# Side-chain edits in a nanobody against a bacterial restriction-modification control element

The site on this bacterial restriction-modification control element is a largely helical surface where charged and nonpolar side chains lie close together. A binder must cover the nonpolar groups without stripping water from charges that it cannot pair. All structures and binding effects described here were computed, and none was measured.

Target sequence: MGTHSPLIGYLNTSIFTSVKKNKILVQIGENIRVARLKQNLSQEQLSFKAGLDRSYVGGVERGERNIAAVNLIKIAEALNIKPALLLNDVSSHKEK

Starting nanobody: EVQLVESGGGLVQAGGSLRLSCVASGIDISLNFLAWYRQPPGNERDWVATIGPKITFYADSVKGRFTVSRDNAKNTLYLQMNSLEPEDTATYYCWDDDNKIWGQGTLVTVSS

The two are predicted to dock like this:
């Protein structure tokens, strides 16, 4: 019955270290959401056009997922905009 | 019960102003992405404006004339419409993109 080992404890510890929203990802997600809303598209419609899961696109828009560069391109193409527009005003901090 | 209710529509002469309200109940809209859309008679729904926690954007056709705002204490979204034109005639809807809820609409008619 008990097949547990010390290795299970190690895995549990590493699982607890990954739960934060990144300011950059929130800003990218907001840019995507605004671009989508301007085109009167649902998250499901954008997901279909980009060839991505709706839950993935939703998480990206909420800043919960670290979007892969390839997927950022797919989203920009689905929105028929330049990918650079999805990075507008994205910064981790104000300059000094 | 969760709902959005628009009000403030009516008949106004060209050049006039109206302020639309969208009152939320059953949900807190204070940090949500909210939008105004409009559907002109016999036409498809068009985007008007979006307000998020830190972002506000407008359609080119209304920029400088319309202002979207939010009063979190009243859980209410507003659209101030100035310098109205006959082309602004439509049923106006509010949308909460976080909760995926439409209001039922309020009719704005702008006479020439």
């Amino acid at each position: 019955m008990g097949t547990h080992s010390p290795l299970i404890g190690y895995l549990n510890t590493s699982i607890f270290t990954s739960v934060k929203k990144n300011k950059i990802l929130v800003q990218i997600g907001e840019n995507i959401r605004v671009a989508r809303l301007k085109q009167n598209l649902s998250q499901e419609q954008l997901s279909f056009k980009a060839g991505l899961d709706r839950s993935y696109v939703g998480g990206v828009e909420r800043g919960e997922r670290n979007i892969a560069a390839v997927n950022l391109i797919k989203i920009a193409e689905a929105l028929n905009i330049k990918p650079a527009l999805l990075l507008n005003d994205v910064s981790s901090h104000k300059e000094k | 019960e969760v709902q959005l209710v628009e009000s403030g529509g009516g008949l106004v002469q060209a050049g006039g102003s109206l302020r639309l309200s969208c009152v939320a109940s059953g949900i807190d809209i204070s940090l949500n992405f909210l939008a105004w859309y409009r559907q002109p008679p016999g036409n498809e729904r068009d985007w008007v404006a979006t307000i998020g926690p830190k972002i506000t954007f407008y359609a080119d056709s209304v920029k400088g004339r319309f202002t979207v705002s939010r009063d979190n204490a009243k859980n209410t979204l507003y659209l101030q419409m100035n310098s109205l034109e006959p082309e602004d005639t439509a049923t106006y809807y509010c949308w909460d993109d976080d909760n995926k809820i439409w209001g039922q609409g309020t009719l704005v008619t702008v006479s020439s």

Residues are numbered sequentially along each chain, without an antibody numbering scheme. Each step edited the template, meaning the best design up to that point. Edited residues always belong to the nanobody.

## 1. Phe33→Ser + Ile55→Tyr + Asp98→Tyr

Phe33 in CDR1 lay against target Glu30 and Arg33, Ile55 in CDR2 touched target Glu30, and Asp98 in CDR3 formed a salt bridge with target Arg33. The edits were predicted to destabilize the complex greatly and were discarded. No reliable binding pose emerged. Losing a ring and a charge pair together may have been responsible.

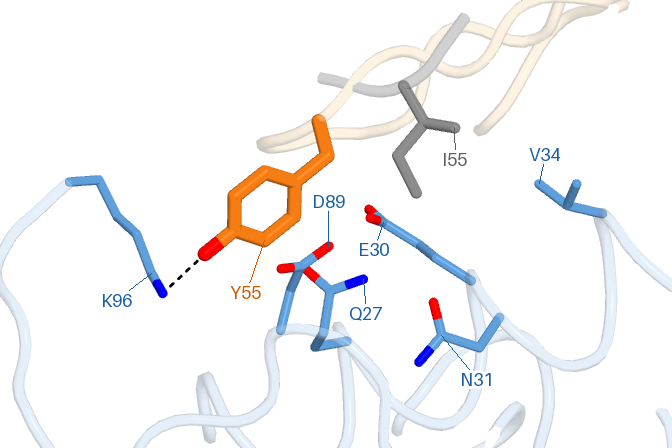
Ile55→Tyr near target Gln27, Glu30, Asn31 and Val34, with the old side chain gray, the new one orange and target residues blue. The close-ups each come from a single predicted structure, whose polar contacts are dashed; the text follows the consensus of the predictions, so the two can differ.

## 2. Pro53→Leu

Pro53 in CDR2 had no persistent target contact. Leucine was predicted to stabilize the complex, and this variant became the template. In a shifted pose, Leu53 packed against target Val26 and its backbone hydrogen-bonded to target Glu30. Nanobody Phe33, Trp47 and Lys54 gained packing, while Tyr37 and Asp97 lost some. Proline lacks a backbone NH, so replacing it plausibly supplied a donor for the carboxylate.

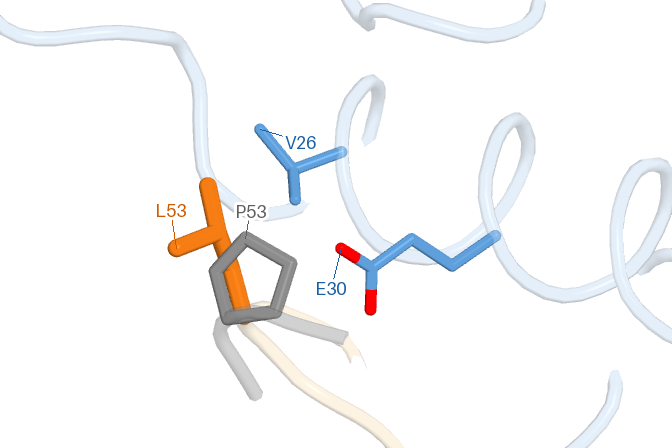
Pro53→Leu beside target Val26 and Glu30, with the old binder laid onto the new pose.

## 3. Ile55→Arg + Asp97→Gln

Ile55 touched target Glu30 and Val34 and hydrogen-bonded to Glu30 through its backbone. Asp97 in CDR3 formed salt bridges with target Arg33 and Arg36, despite lying near target Glu61. A large destabilization was predicted, leaving the template unchanged. The variant could not be placed with confidence, perhaps because neutral glutamine no longer balanced the arginines.

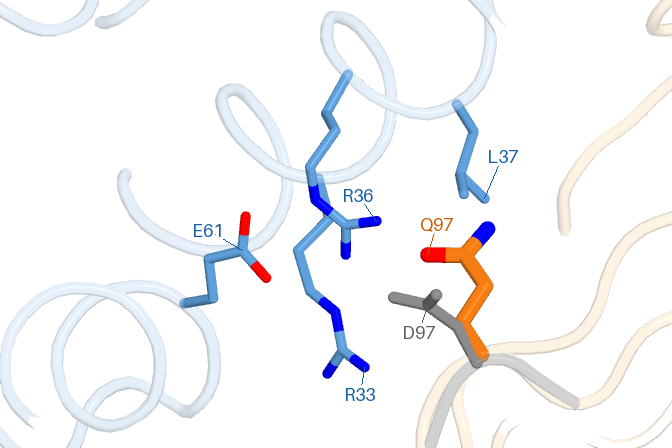
Asp97→Gln, laid onto the earlier pose, among target Arg33, Arg36, Leu37 and Glu61.

## 4. Lys54→Ile + Asp97→Trp + Lys100→Glu

Lys54 in CDR2 lay along target Val26, Gln27 and Glu30. Asp97 paired with target Arg33 and Arg36, and Lys100 in CDR3 sat near those same positive charges. This combination was predicted to destabilize the complex severely and was dropped. It gave no dependable pose. A bulky indole in place of the carboxylate was a plausible, but not isolated, cause.

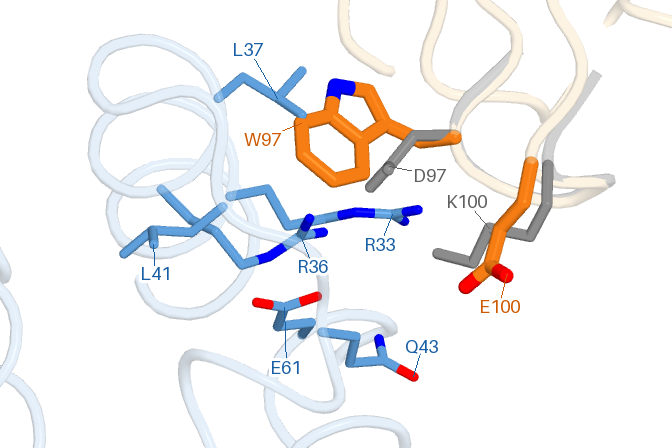
Asp97→Trp + Lys100→Glu, laid onto the earlier pose, near target Arg33, Arg36, Gln43 and Glu61.

## 5. Gly52→Ala + Asp98→Ala

Gly52 in CDR2 only grazed target Glu30, while Asp98 paired with target Arg33. The predicted complex was far less stable, so the template stood. The binding geometry was uncertain. Either the missing charge or a methyl group crowding the loop could have contributed.

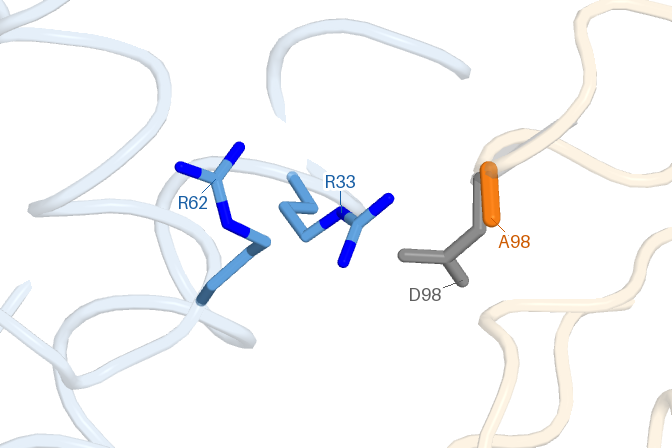
Asp98→Ala, laid onto the earlier pose, near target Arg33 and Arg62.

## 6. Phe33→Val

The Phe33 ring spanned target Glu30, Arg33, Val34 and Leu37. Valine was predicted to destabilize the complex strongly and was not kept. It touched only target Arg33, and nanobody Ile55 and Trp95 also lost packing, although Tyr37 and Asp97 gained some. The short, β-branched side chain probably could not reach far enough across the helix.

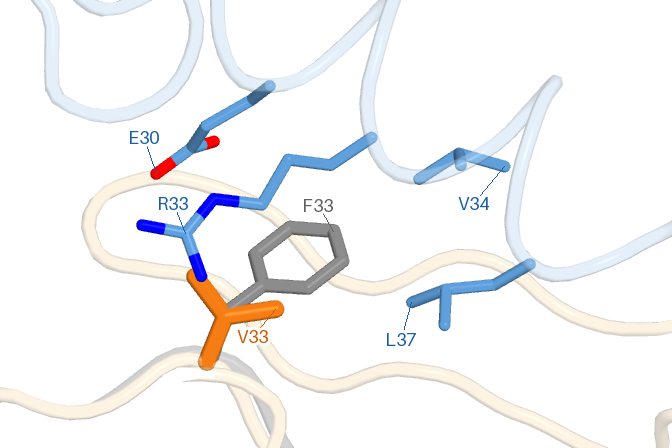
Phe33→Val facing target Glu30, Arg33, Val34 and Leu37.

## 7. Lys100→Glu

Lys100 sat near the like charges of target Arg33 and Arg36. Reversing its charge left predicted stability essentially unchanged, and the template was retained. Glu100 formed a salt bridge with target Arg54, while nanobody Asp97 lost a backbone hydrogen bond to target Arg33. The changes may have cancelled, or the new pair may have been too exposed to water to matter.

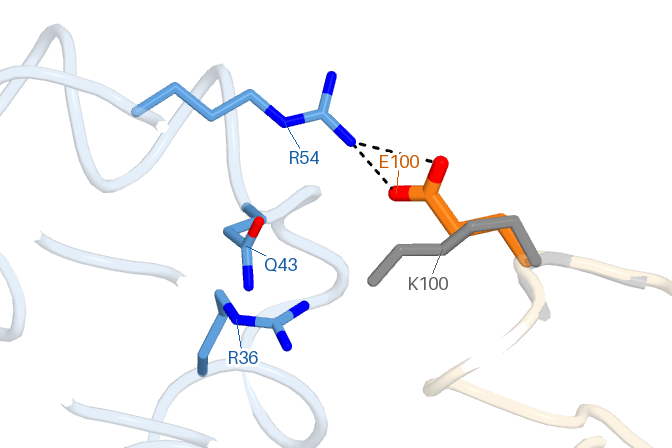
Lys100→Glu near target Arg36, Gln43 and Arg54.

## 8. Gly52→Arg

Gly52 made only glancing contact with target Glu30. Arginine was predicted to destabilize the complex and was rejected. It formed a salt bridge with Glu30, but the pose moved: nanobody Leu53 lost its backbone hydrogen bond, and Phe33 and Trp47 left target Val34. Making room for a side chain apparently cost more than the charge pair returned.

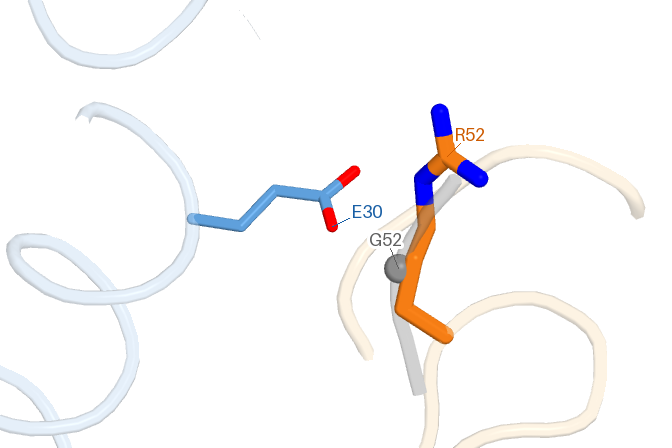
Gly52→Arg beside target Glu30.

## 9. Leu53→Pro + Phe57→Trp + Asp97→Glu

Leu53 contacted target Val26 and Glu30, Phe57 in CDR2 rested on target Val34 and Lys38, and Asp97 bridged target Arg33 and Arg36. The prediction was a much less stable complex, and the edits were abandoned. No pose was well defined. Proline removed a backbone donor again, and the larger residues may also have fitted poorly.

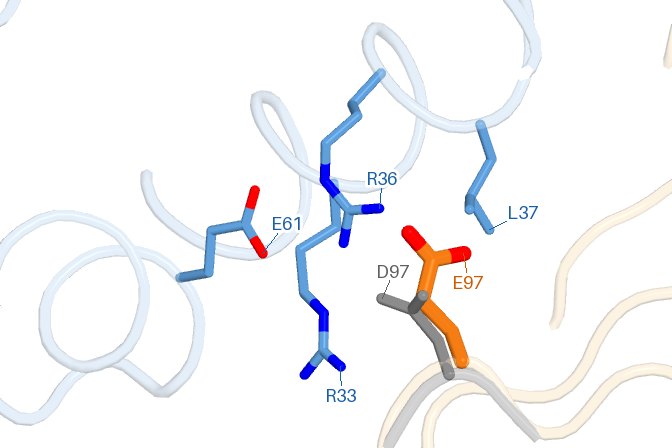
Asp97→Glu, laid onto the earlier pose, among target Arg33, Arg36, Leu37 and Glu61.

## 10. Asn32→Asp + Lys54→Val + Phe57→Tyr

Asn32 in CDR1 had no lasting target contact. Lys54 lay along target Val26, Gln27 and Glu30, and Phe57 touched target Val34 and Lys38. Together the edits were predicted to stabilize the complex, and all were carried forward. Asp32 remained out of contact, Val54 kept the lysine's packing and backbone hydrogen bond to Glu30, and Tyr57 touched only Val34. These contacts did not explain the gain.

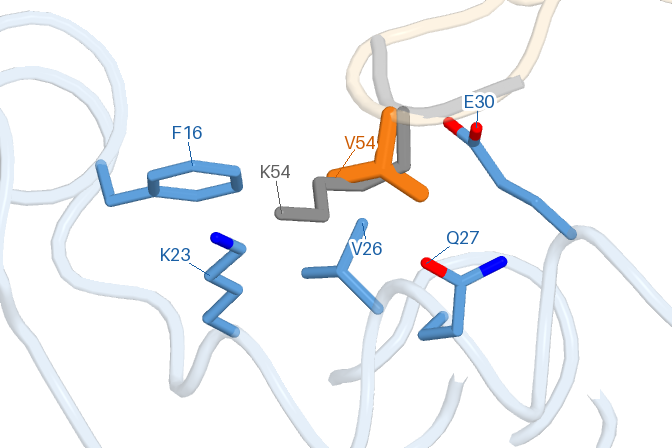
Lys54→Val near target Lys23, Val26, Gln27 and Glu30.

## 11. Phe33→Leu + Ile55→Gly

Phe33 covered target Glu30, Arg33, Val34 and Leu37, while Ile55 contacted target Glu30 and Val34. Stabilization was predicted, and the variant became the template. Leu33 still reached Glu30 and Arg33, and Gly55 kept the backbone hydrogen bond to Glu30. Nanobody Tyr57 gained hydrogen bonds to target Gln27 and Glu30, and Tyr37 packed against target Leu37 as Trp95 withdrew. Reduced bulk may have let the tyrosines settle closer, although neither edit was tested alone.

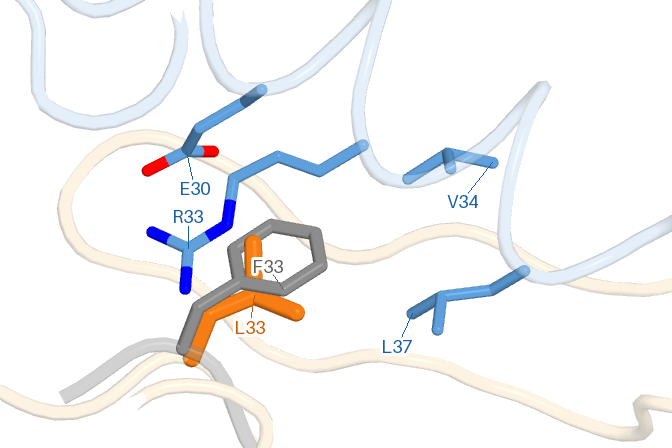
Phe33→Leu facing target Glu30, Arg33, Val34 and Leu37.

## 12. Gly52→Tyr + Asp97→Glu + Asp98→Tyr

Gly52 brushed target Glu30, both aspartates paired with target Arg33, and Asp97 also paired with target Arg36. These edits were predicted to destabilize the complex heavily and were set aside. No credible pose was found. Crowding in CDR2 and disrupted charge pairing in CDR3 were both possible causes.

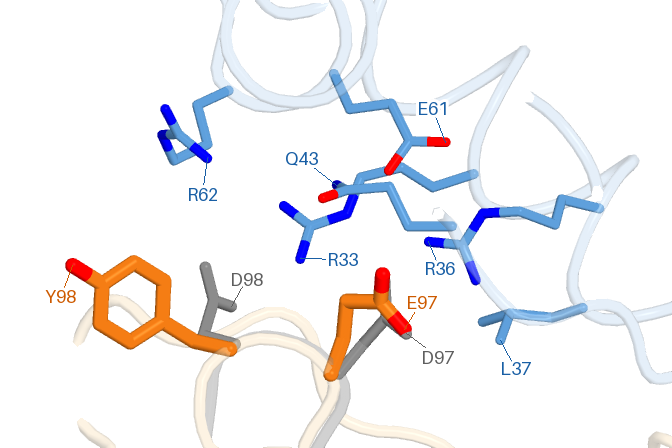
Asp97→Glu + Asp98→Tyr, laid onto the earlier pose, near target Arg33, Arg36, Glu61 and Arg62.

## 13. Val54→Tyr + Trp95→Met

Val54 packed against target Val26, Gln27 and Glu30, whereas Trp95 in CDR3 scarcely reached target Leu37. Predicted stability fell, so the template was kept. Tyr54 extended to target Lys23 and Met95 packed against Leu37, but packing at Glu30 from position 54 disappeared, as did the hydrogen bond from nanobody Tyr57 to Gln27. The added contacts apparently did not compensate.

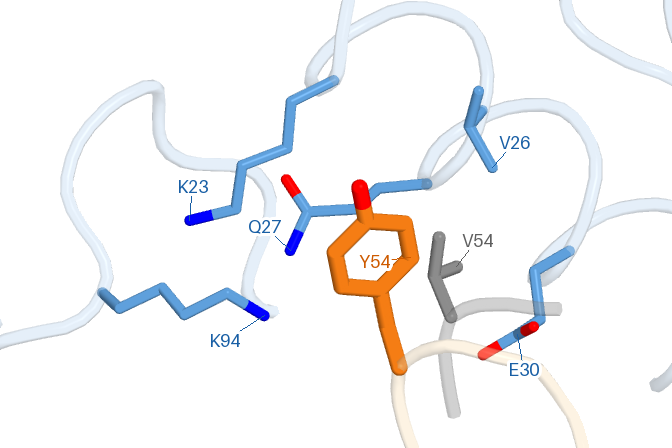
Val54→Tyr near target Lys23, Val26, Gln27 and Glu30.

## 14. Tyr57→Thr + Lys100→Leu

Tyr57 hydrogen-bonded to target Gln27 and Glu30 and rested on target Val34, while Lys100 lay near target Arg36. The pair was predicted to destabilize the complex sharply and was not adopted. Thr57 retained only Val34, Leu100 grazed target Arg54, and nanobody Gly55 lost its hydrogen bond to Glu30. Threonine was probably too short to place its hydroxyl as tyrosine had.

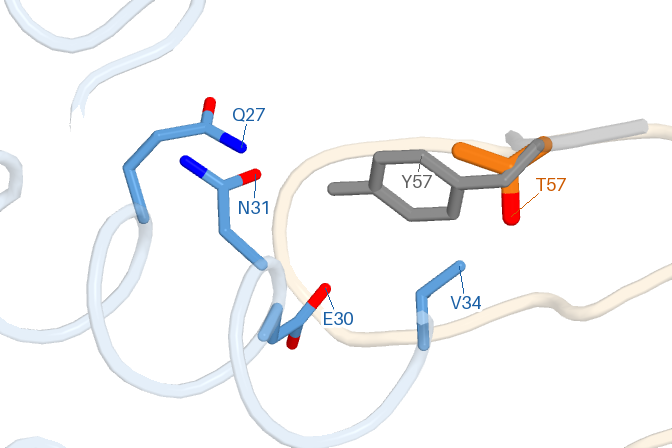
Tyr57→Thr near target Gln27, Glu30, Asn31 and Val34.

## 15. Leu53→Ile + Tyr57→Glu + Asp98→Gln

The Leu53 backbone bonded to target Glu30, Tyr57 engaged target Gln27, Glu30 and Val34, and Asp98 paired with target Arg33. A large predicted loss of stability ruled out this variant. Ile53 kept the backbone bond and touched target Val26, Glu57 paired with target Lys38, and Gln98 hydrogen-bonded to Arg33. These contacts seemingly could not replace the tyrosine's hydrogen bonds and the aspartate's charge.

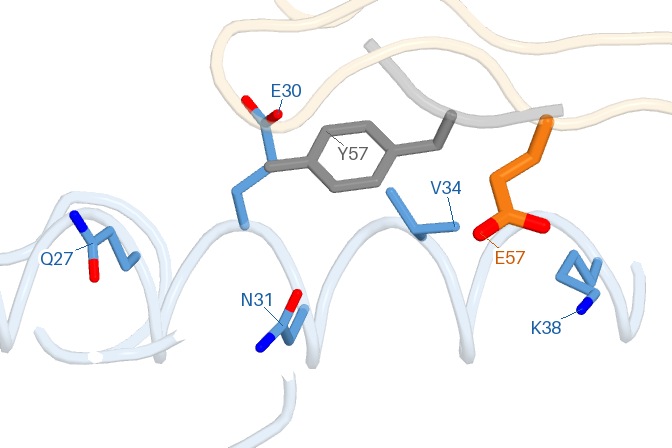
Tyr57→Glu near target Gln27, Glu30, Val34 and Lys38.

## 16. Asp97→Leu

Asp97 formed salt bridges with target Arg33 and Arg36, close to target Glu61. Leucine alone was predicted to destabilize the complex greatly, and the template stayed. The variant had no trustworthy pose. Because leucine is similar in shape but uncharged, pairing the arginines probably mattered more than avoiding repulsion from Glu61.

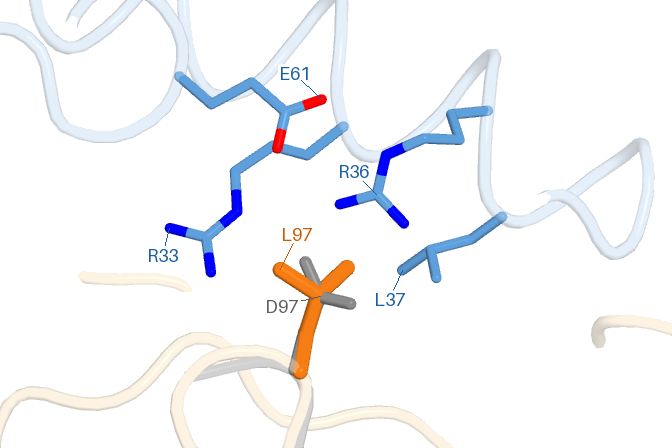
Asp97→Leu, laid onto the earlier pose, among target Arg33, Arg36, Leu37 and Glu61.

## 17. Asp28→Thr + Lys100→Glu

Asp28 in CDR1 had no regular target contact, and Lys100 remained near target Arg36. The edits made little difference to predicted stability and were not carried forward. Thr28 stayed out of contact, and Glu100 again paired with target Arg54, suggesting that this peripheral salt bridge added little.

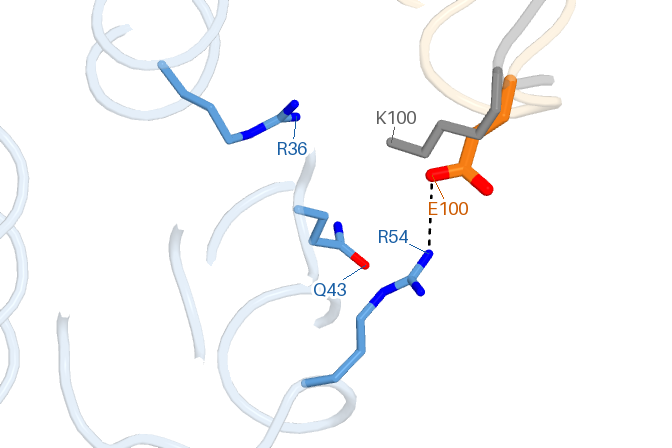
Lys100→Glu with target Arg36, Gln43 and Arg54.

## 18. Trp95→Gly

Trp95 had only marginal contact with target Leu37. Glycine was predicted to destabilize the complex markedly and was discarded. It made no steady contact and the pose shifted, with nanobody Tyr37 and Arg45 losing hydrogen bonds to target Leu37 and Asn40, and Leu33 leaving target Glu30. The indole probably supported the nanobody's own binding face.

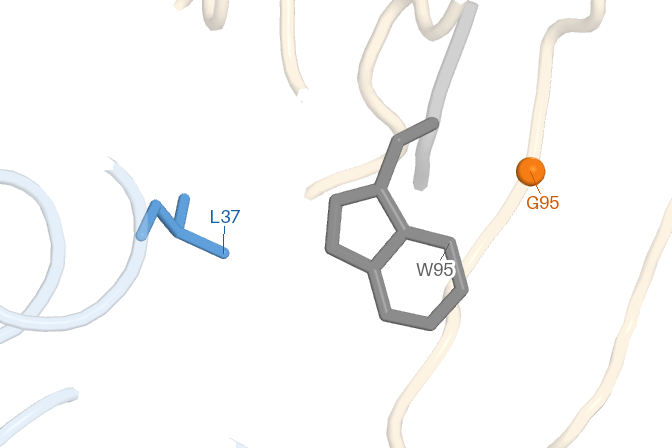
Trp95→Gly near target Leu37.

## Final design and the target's preferences

The best design came from step 11 and carried Asn32→Asp + Phe33→Leu + Pro53→Leu + Lys54→Val + Ile55→Gly + Phe57→Tyr. Its confidently modelled complex was predicted to be far more stable than the starting one.

Final nanobody: EVQLVESGGGLVQAGGSLRLSCVASGIDISLDLLAWYRQPPGNERDWVATIGLVGTYYADSVKGRFTVSRDNAKNTLYLQMNSLEPEDTATYYCWDDDNKIWGQGTLVTVSS

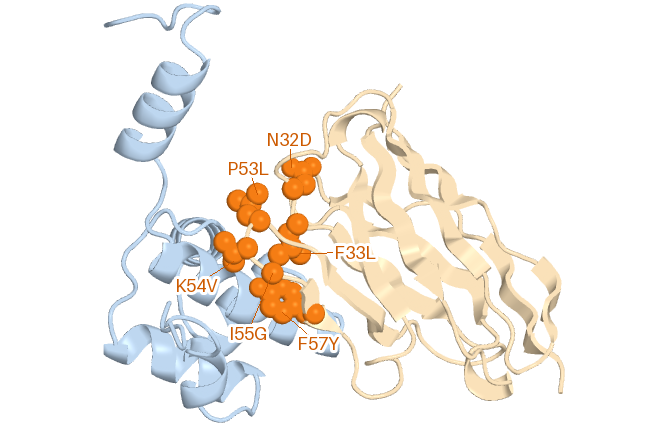
The final complex, with the target pale blue, the binder pale orange and side chains that differ from the start as orange spheres.

The predictions favored a short carboxylate at nanobody position 97, facing target Arg33 and Arg36. They were also consistent with a need for Asp98, although that residue was never edited alone. At target Glu30, they favored backbone hydrogen bonds from nanobody Leu53, Val54 and Gly55, with Tyr57 bridging to target Gln27. Nanobody position 33 appeared to need a nonpolar side chain long enough to reach target Glu30 and Arg33. Framework Tyr37, Arg45 and Trp47, never varied, covered the target from Val34 to Asn40.

The predictions argued against proline at nanobody position 53, valine at 33, a bulky side chain at 52 and removal of the Trp95 ring. New salt bridges brought no predicted gain, either at the periphery or where they displaced existing hydrogen bonds and packing.